The target is 2-oxo-4-hydroxy-4-carboxy-5-ureidoimidazoline decarboxylase from Acetobacter orientalis.

Target sequence: MRRTACTKKCGGFMTEDAMIAVNKLSRDAFIARYGSLYANADWAAAEAYACRPFVSLKALNATLSAMIGAAPQEAQRRVLRGYVGLETLLAVASGVPQAPSGVPAGLDRLAPEIFAQFRSLNKAYEHRFDMPFILDMTGLEATDVMAALESRLQHKPEVELHVALQEITRMAEAKLLTMPPVLA

Starting minibinder: MTEKEKKDTLEAIIFGHLVKNGMGLNDALAMVLKMSLDELKDYAQKSDDPELRKQAKEAIKKMQ

A model of the two together, with the target as the first chain:
Amino acid sequence: MRRTACTKKCGGFMTEDAMIAVNKLSRDAFIARYGSLYANADWAAAEAYACRPFVSLKALNATLSAMIGAAPQEAQRRVLRGYVGLETLLAVASGVPQAPSGVPAGLDRLAPEIFAQFRSLNKAYEHRFDMPFILDMTGLEATDVMAALESRLQHKPEVELHVALQEITRMAEAKLLTMPPVLA
Amino acid sequence: MTEKEKKDTLEAIIFGHLVKNGMGLNDALAMVLKMSLDELKDYAQKSDDPELRKQAKEAIKKMQ
């Protein structure tokens, strides 16, 4: 069982074999499968379909990310506004009995004065950049999250737009790694 | 309970379940936040996970 689960990423031509099924998807099937990899970006999947064949899932994601990165700033911001901001994430997570996987320990249970500081910084961020604060929290500690918010708040708007797009690219890659394989 | 409090409760329960079962944080959050209170109740009560059904029944009972 374990060897079958590894075949699409283990040695030899396993990546190429897994990608044959992906590269044979119809346009509608490709968009249905990958169109929601990024919020509000079905059009990026439609454009990426023309770039077949893909040599890997990483190459597929790089193509989607490049389509978004080459789009007008308005389209990029529309993608980013489809994501839920960190304050809302933490509010929902605080209602869960066990700390959710991927939320740094203690971040969902901040002391009141620290949480008020976080809310103030997050509100300033959203006002300055007109988009949610988006952060891939994989491997981060609670202090890292606060520091990222403070640091990114100081960015010029175009710099911060690029940083936010990098965050959703990392999140999309993580999502791709967890998706079930394409079946023939 | 207010309608907001009822939604917040079911959103948290379903969100925790989705993430525990491997859904990414953003996907799980986006899913629960777009659902109405009735949709949240229906989703949780019709789940094939008995723990989610149990938690949902208990939470809905308290909303009366």

All structures and binding effects here are computed predictions, not experimental measurements.

The first variant pairs A12->I and L33->I. A12, in the binder's first helix, lies against target G95, while L33, in its second, touches target V84. The predicted effect on binding is unfavorable, and the starting design remains the template, the best design so far. No reliable bound arrangement emerges. Isoleucine branches close to the backbone and may fit poorly at either site.

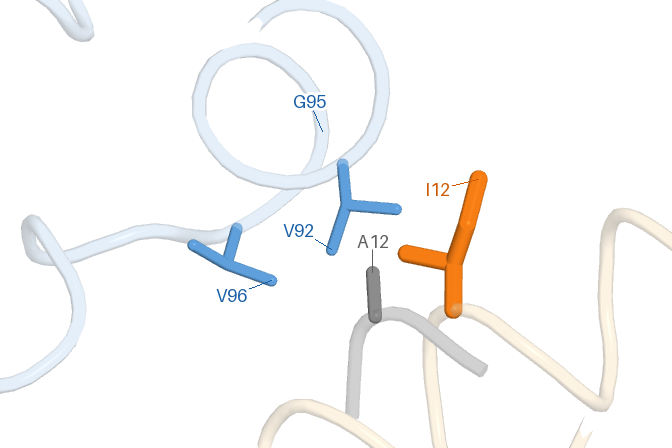
A12->I beside target V92, G95 and V96, with the old side chain gray, the new one orange and target residues blue. The close-ups each come from a single predicted structure, whose polar contacts are dashed; some don't hold up in repeat predictions, and the text doesn't count them.

Next come F15->Y and L25->F. F15, in the first helix, rests on target L89, V92, A93, V96 and P100; L25, in the second, meets target L89, G102 and V103. With these mutations, the binder's modelled hold loosens. Its placement is uncertain. Tyrosine may bring a hydroxyl into nonpolar surroundings, but the two effects cannot be separated.

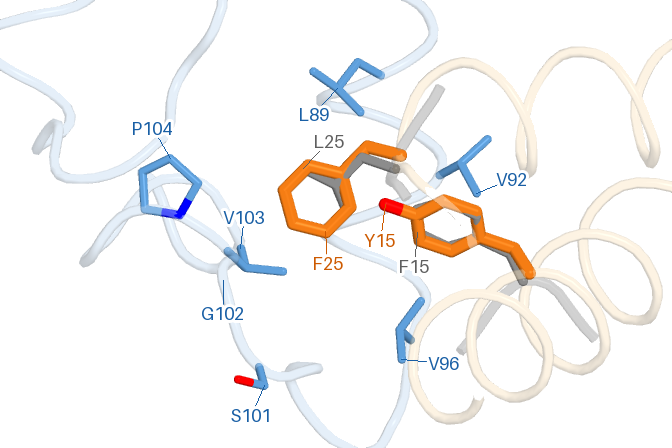
F15->Y and L25->F near target L89, V92, V96 and S101 through P104.

The binder is changed by L25->Q alone, replacing the leucine against target L89, G102 and V103. What follows in the prediction is impaired binding. The complex cannot be modelled with confidence; a polar amide is probably a poor partner for this greasy patch.

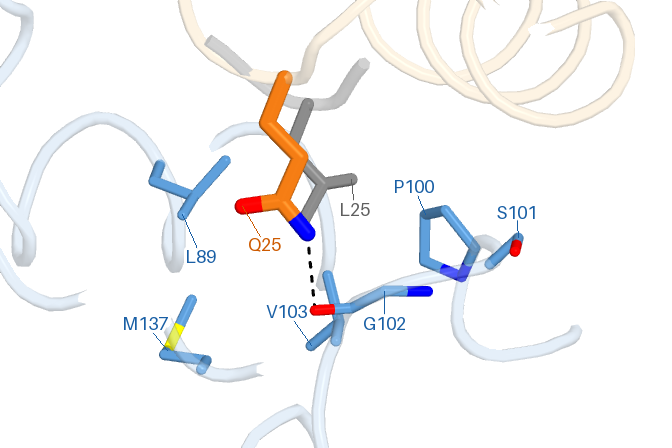
L25->Q near target L89, P100 through V103, and M137.

F15->L and L33->F exchange residue types between the site around target V92 and the site on target V84. The computed binding outcome, compared with the template, is a loss. No dependable structure results. Leucine may cover less than the ring did, or phenylalanine may crowd position 33.

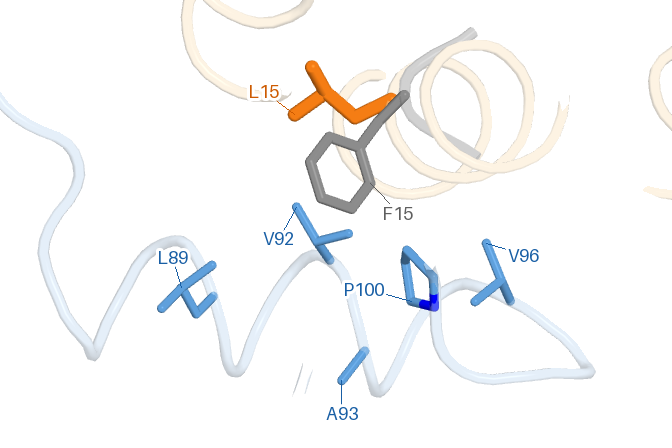
F15->L among target L89, V92, A93, V96 and P100.

D27->N alters a second-helix residue that forms a salt bridge with target K175. There is reason to expect that it makes binding weaker. The variant has no well-defined position on the target. Since asparagine keeps roughly aspartate's shape without its charge, the lost attraction to lysine is the likely cause.

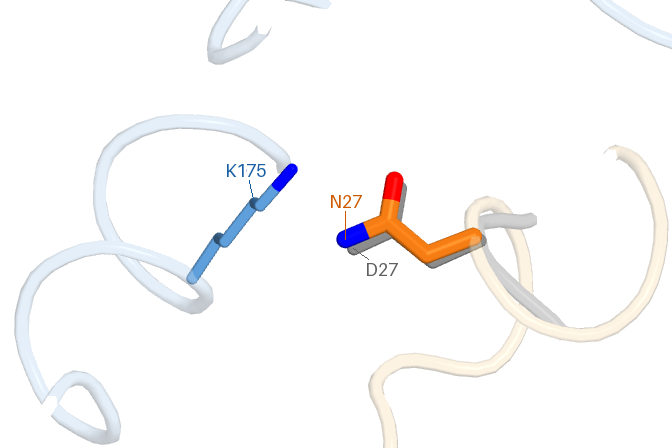
D27->N beside target K175, with the variant laid onto the template's pose.

L25->W puts the largest aromatic side chain where leucine touches target L89, G102 and V103. Relative to the template, it is predicted to benefit binding, and it is carried forward. W25 contacts target L89 and M137 and hydrogen-bonds to the backbone of target L135, while binder N26 gains contact with target V84. Tryptophan probably suits the site because it offers a broad nonpolar face along with a hydrogen-bond donor.

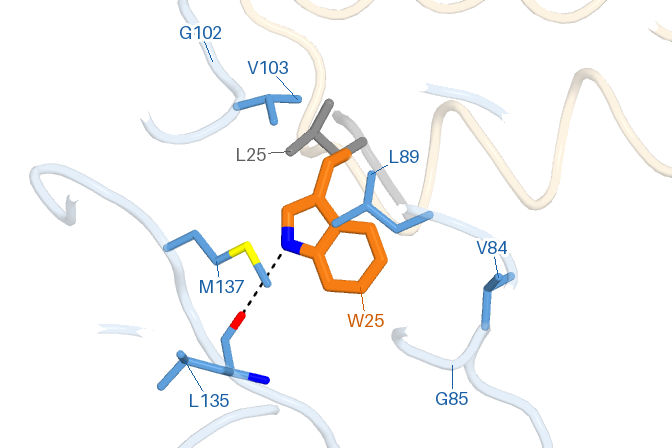
L25->W near target V84, L89, G102, V103, L135 and M137.

On the new template, D27->V replaces the partner of target K175, and L29->E replaces a second-helix leucine lying against target V84, L89 and V92. The predicted effect on binding is strongly unfavorable. The binder's location is left unresolved. Removing a salt bridge and pushing a charge among hydrophobic residues could each be costly.

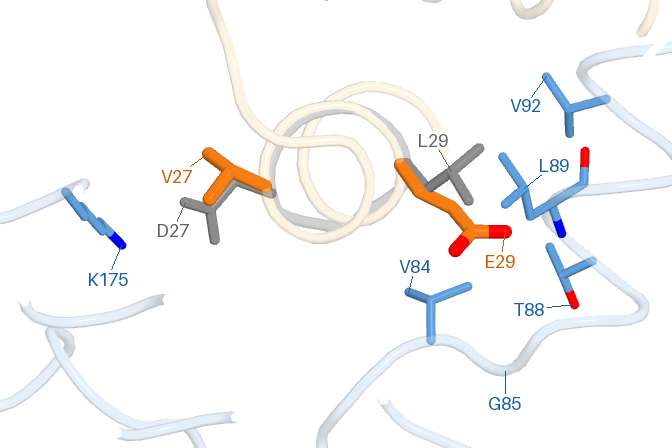
D27->V and L29->E near target V84, L89, V92 and K175, with the variant laid onto the template's pose.

D27->Q and L29->I revisit the same salt bridge and the same nonpolar contact. With this pair, the modelled hold on the target loosens greatly. Again no trustworthy complex forms. Glutamine cannot supply the negative charge, and isoleucine, although hydrophobic, differs from leucine in shape; either may matter.

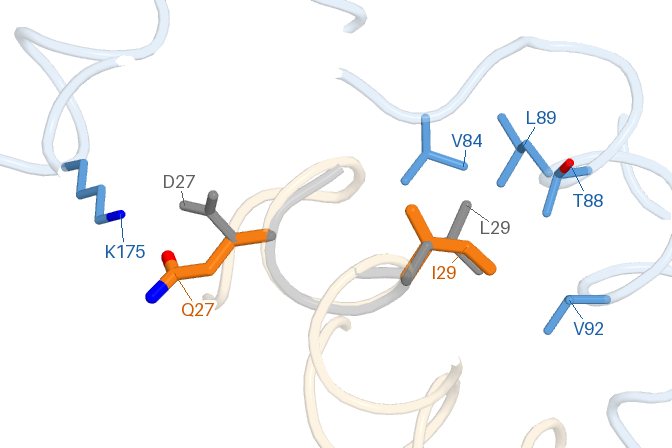
D27->Q and L29->I near target V84, L89, V92 and K175, with the variant laid onto the template's pose.

The binder is next changed by W25->L and N26->Q. W25 lies against target L89 and M137 and bonds to the L135 backbone. N26 touches target Y83, V84 and M171 and hydrogen-bonds to the V84 backbone. What follows is a large predicted enhancement of binding, and this variant becomes the template.

L25 now meets target V103 and M137, Q26 keeps all of asparagine's partners, and binder F15 loses target L89. Because position 25 has reverted, N26->Q is the only difference from the start, so glutamine accounts for the gain over that design. The contacts do not show why, though its longer arm may reach the backbone with less strain.

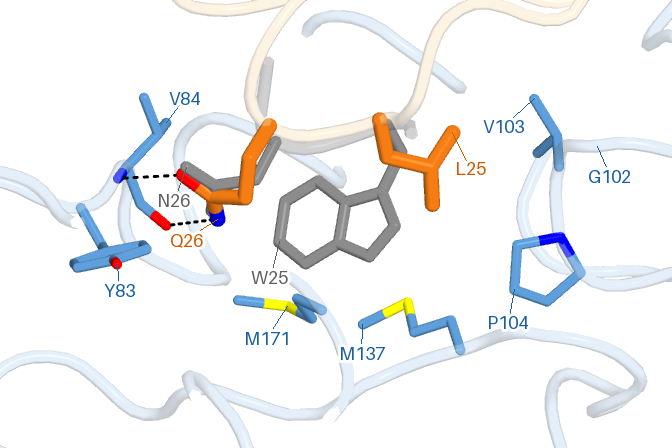
W25->L and N26->Q near target Y83, V84, V103, M137 and M171.

L25->E places an acid where leucine now touches target V103 and M137. Against the template, the computed binding outcome is a heavy loss. No convincing bound structure is found. As with glutamine here, polarity is the likely problem, and burying a charge would add to the cost of shedding water.

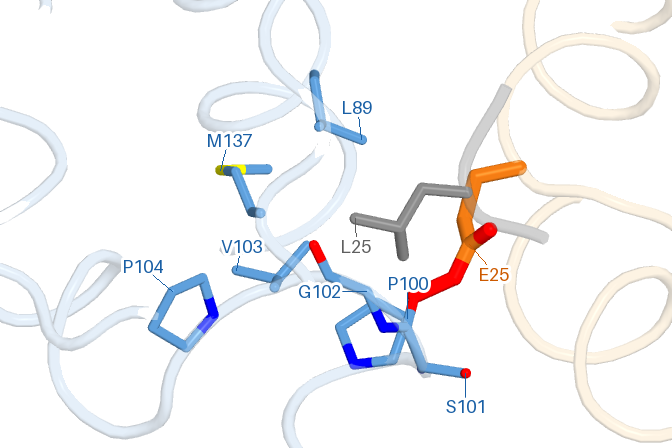
L25->E near target L89, P100 through P104, and M137.

L29->M substitutes an unbranched hydrophobic chain for the leucine on target V84, L89 and V92. There is reason to expect much weaker binding. M29 touches the same target residues, so the contacts alone do not explain the result. Leucine's compact, branched shape may fill the site better than flexible methionine.

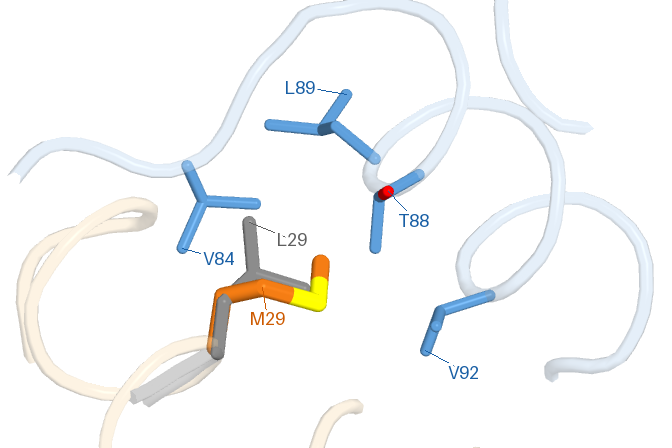
L29->M among target V84, T88, L89 and V92.

F15->A removes the ring that now rests on target V92, V96 and V103, while L29->F adds one against target V84, L89 and V92. The combination is predicted to be highly detrimental to binding. It yields no credible placement. A cavity at 15, crowding at 29, or both could be responsible.

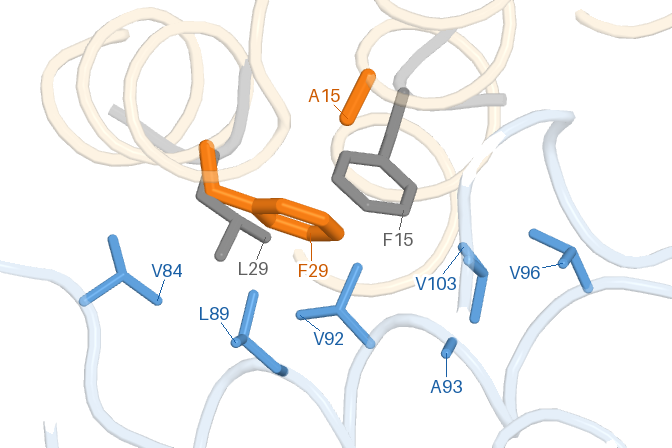
F15->A and L29->F near target V84, L89, V92, A93, V96 and V103.

K20->V shortens a first-helix side chain that reaches target P100 in this template. The predicted effect on binding is unfavorable. V20 makes no consistent contact with the target. Valine is probably too short to replace the hydrocarbon stretch of lysine, and it is also less favorable in a helix.

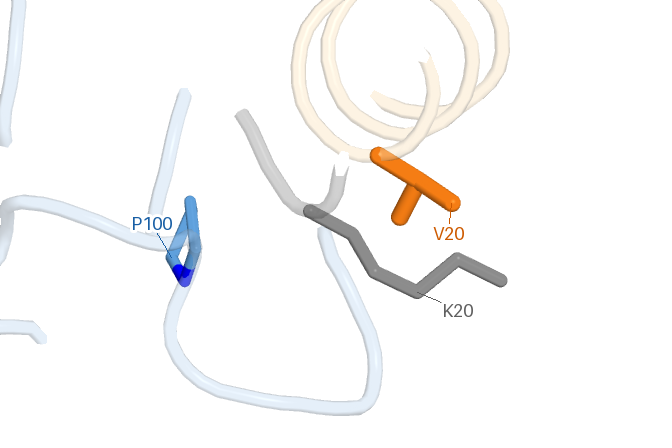
K20->V beside target P100.

E11->I and A12->P alter neighbors in the first helix, where E11 only grazes target V92 and A12 touches target G95 and V96. With these mutations, the modelled hold tightens, and both enter the template.

I11 settles against target V92, and P12 contacts V92 as well as G95 and V96. Binder L25 trades target V103 for P104, binder Q55 gains target P97, and binder V19 loses target P100. Added nonpolar coverage of V92 plausibly helps, despite proline's tendency to disturb helices, but neither mutation can be credited alone.

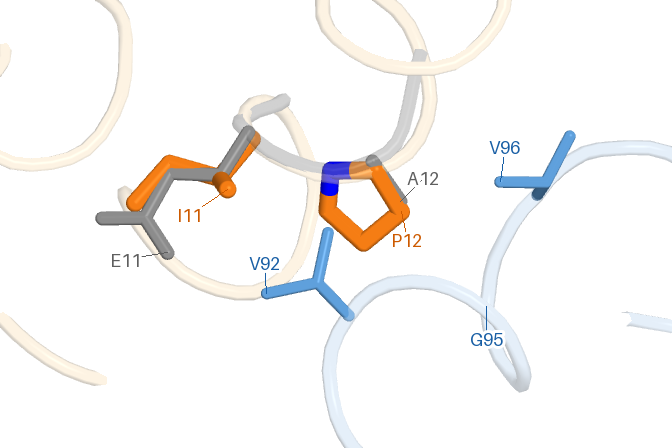
E11->I and A12->P beside target V92, G95 and V96.

The binder is changed by P12->A and L33->A, trimming the proline on target V92, G95 and V96 and the leucine on target V84 and T88. What follows is a severe predicted impairment of binding. A12 keeps only G95, and A33 scarcely reaches T88. Other contacts shift, with binder I13 losing target P97 and binder V19 regaining target P100. Lost packing at either mutated site could explain the decline.

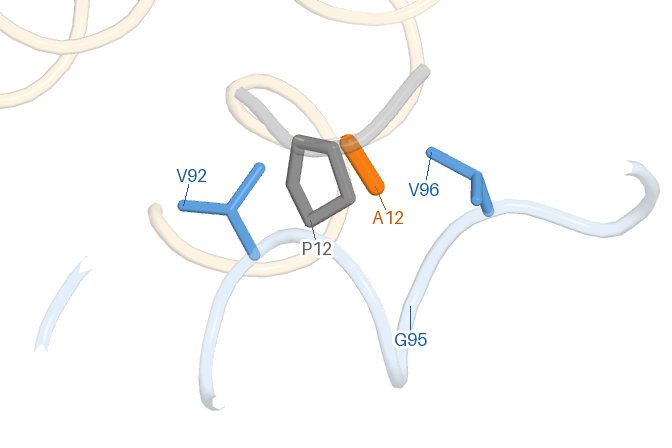
P12->A beside target V92, G95 and V96.

The best design overall carries E11->I, A12->P and N26->Q. Its interface is modelled with confidence, and its predicted binding is far better than that of the start.

Final minibinder: MTEKEKKDTLIPIIFGHLVKNGMGLQDALAMVLKMSLDELKDYAQKSDDPELRKQAKEAIKKMQ

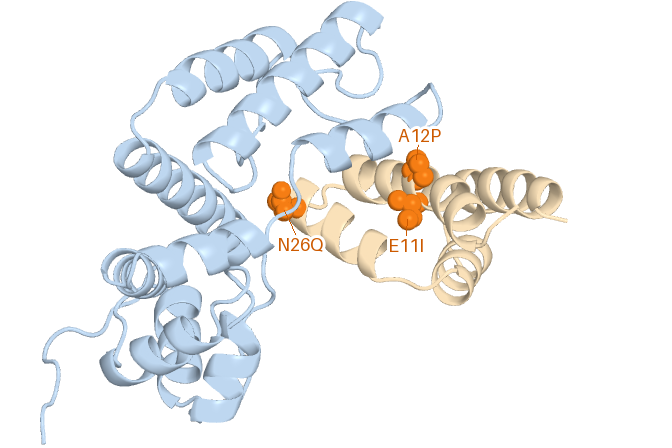
The final complex, with the target pale blue, the binder pale orange and side chains that differ from the start shown as orange spheres.

Against this target, the predictions favor a closely fitted nonpolar face with well-placed polar anchors. Binder I11, P12 and F15 cover target V92 and the adjoining loop, while L29 and L33 cover the surface around target V84 and T88 through V92. Leucine is preferred at 29 even over methionine; the evidence for 11, 12, 15 and 33 comes only from paired mutations. Position 25 favors a hydrophobic residue, either tryptophan or, as in the best design, leucine. Position 26 favors glutamine, hydrogen-bonded to the target V84 backbone, and position 27 favors aspartate opposite target K175. The predictions argue against polar or charged groups at 25, neutralizing 27, replacing K20 with valine, and assuming that one hydrophobic shape can stand in for another.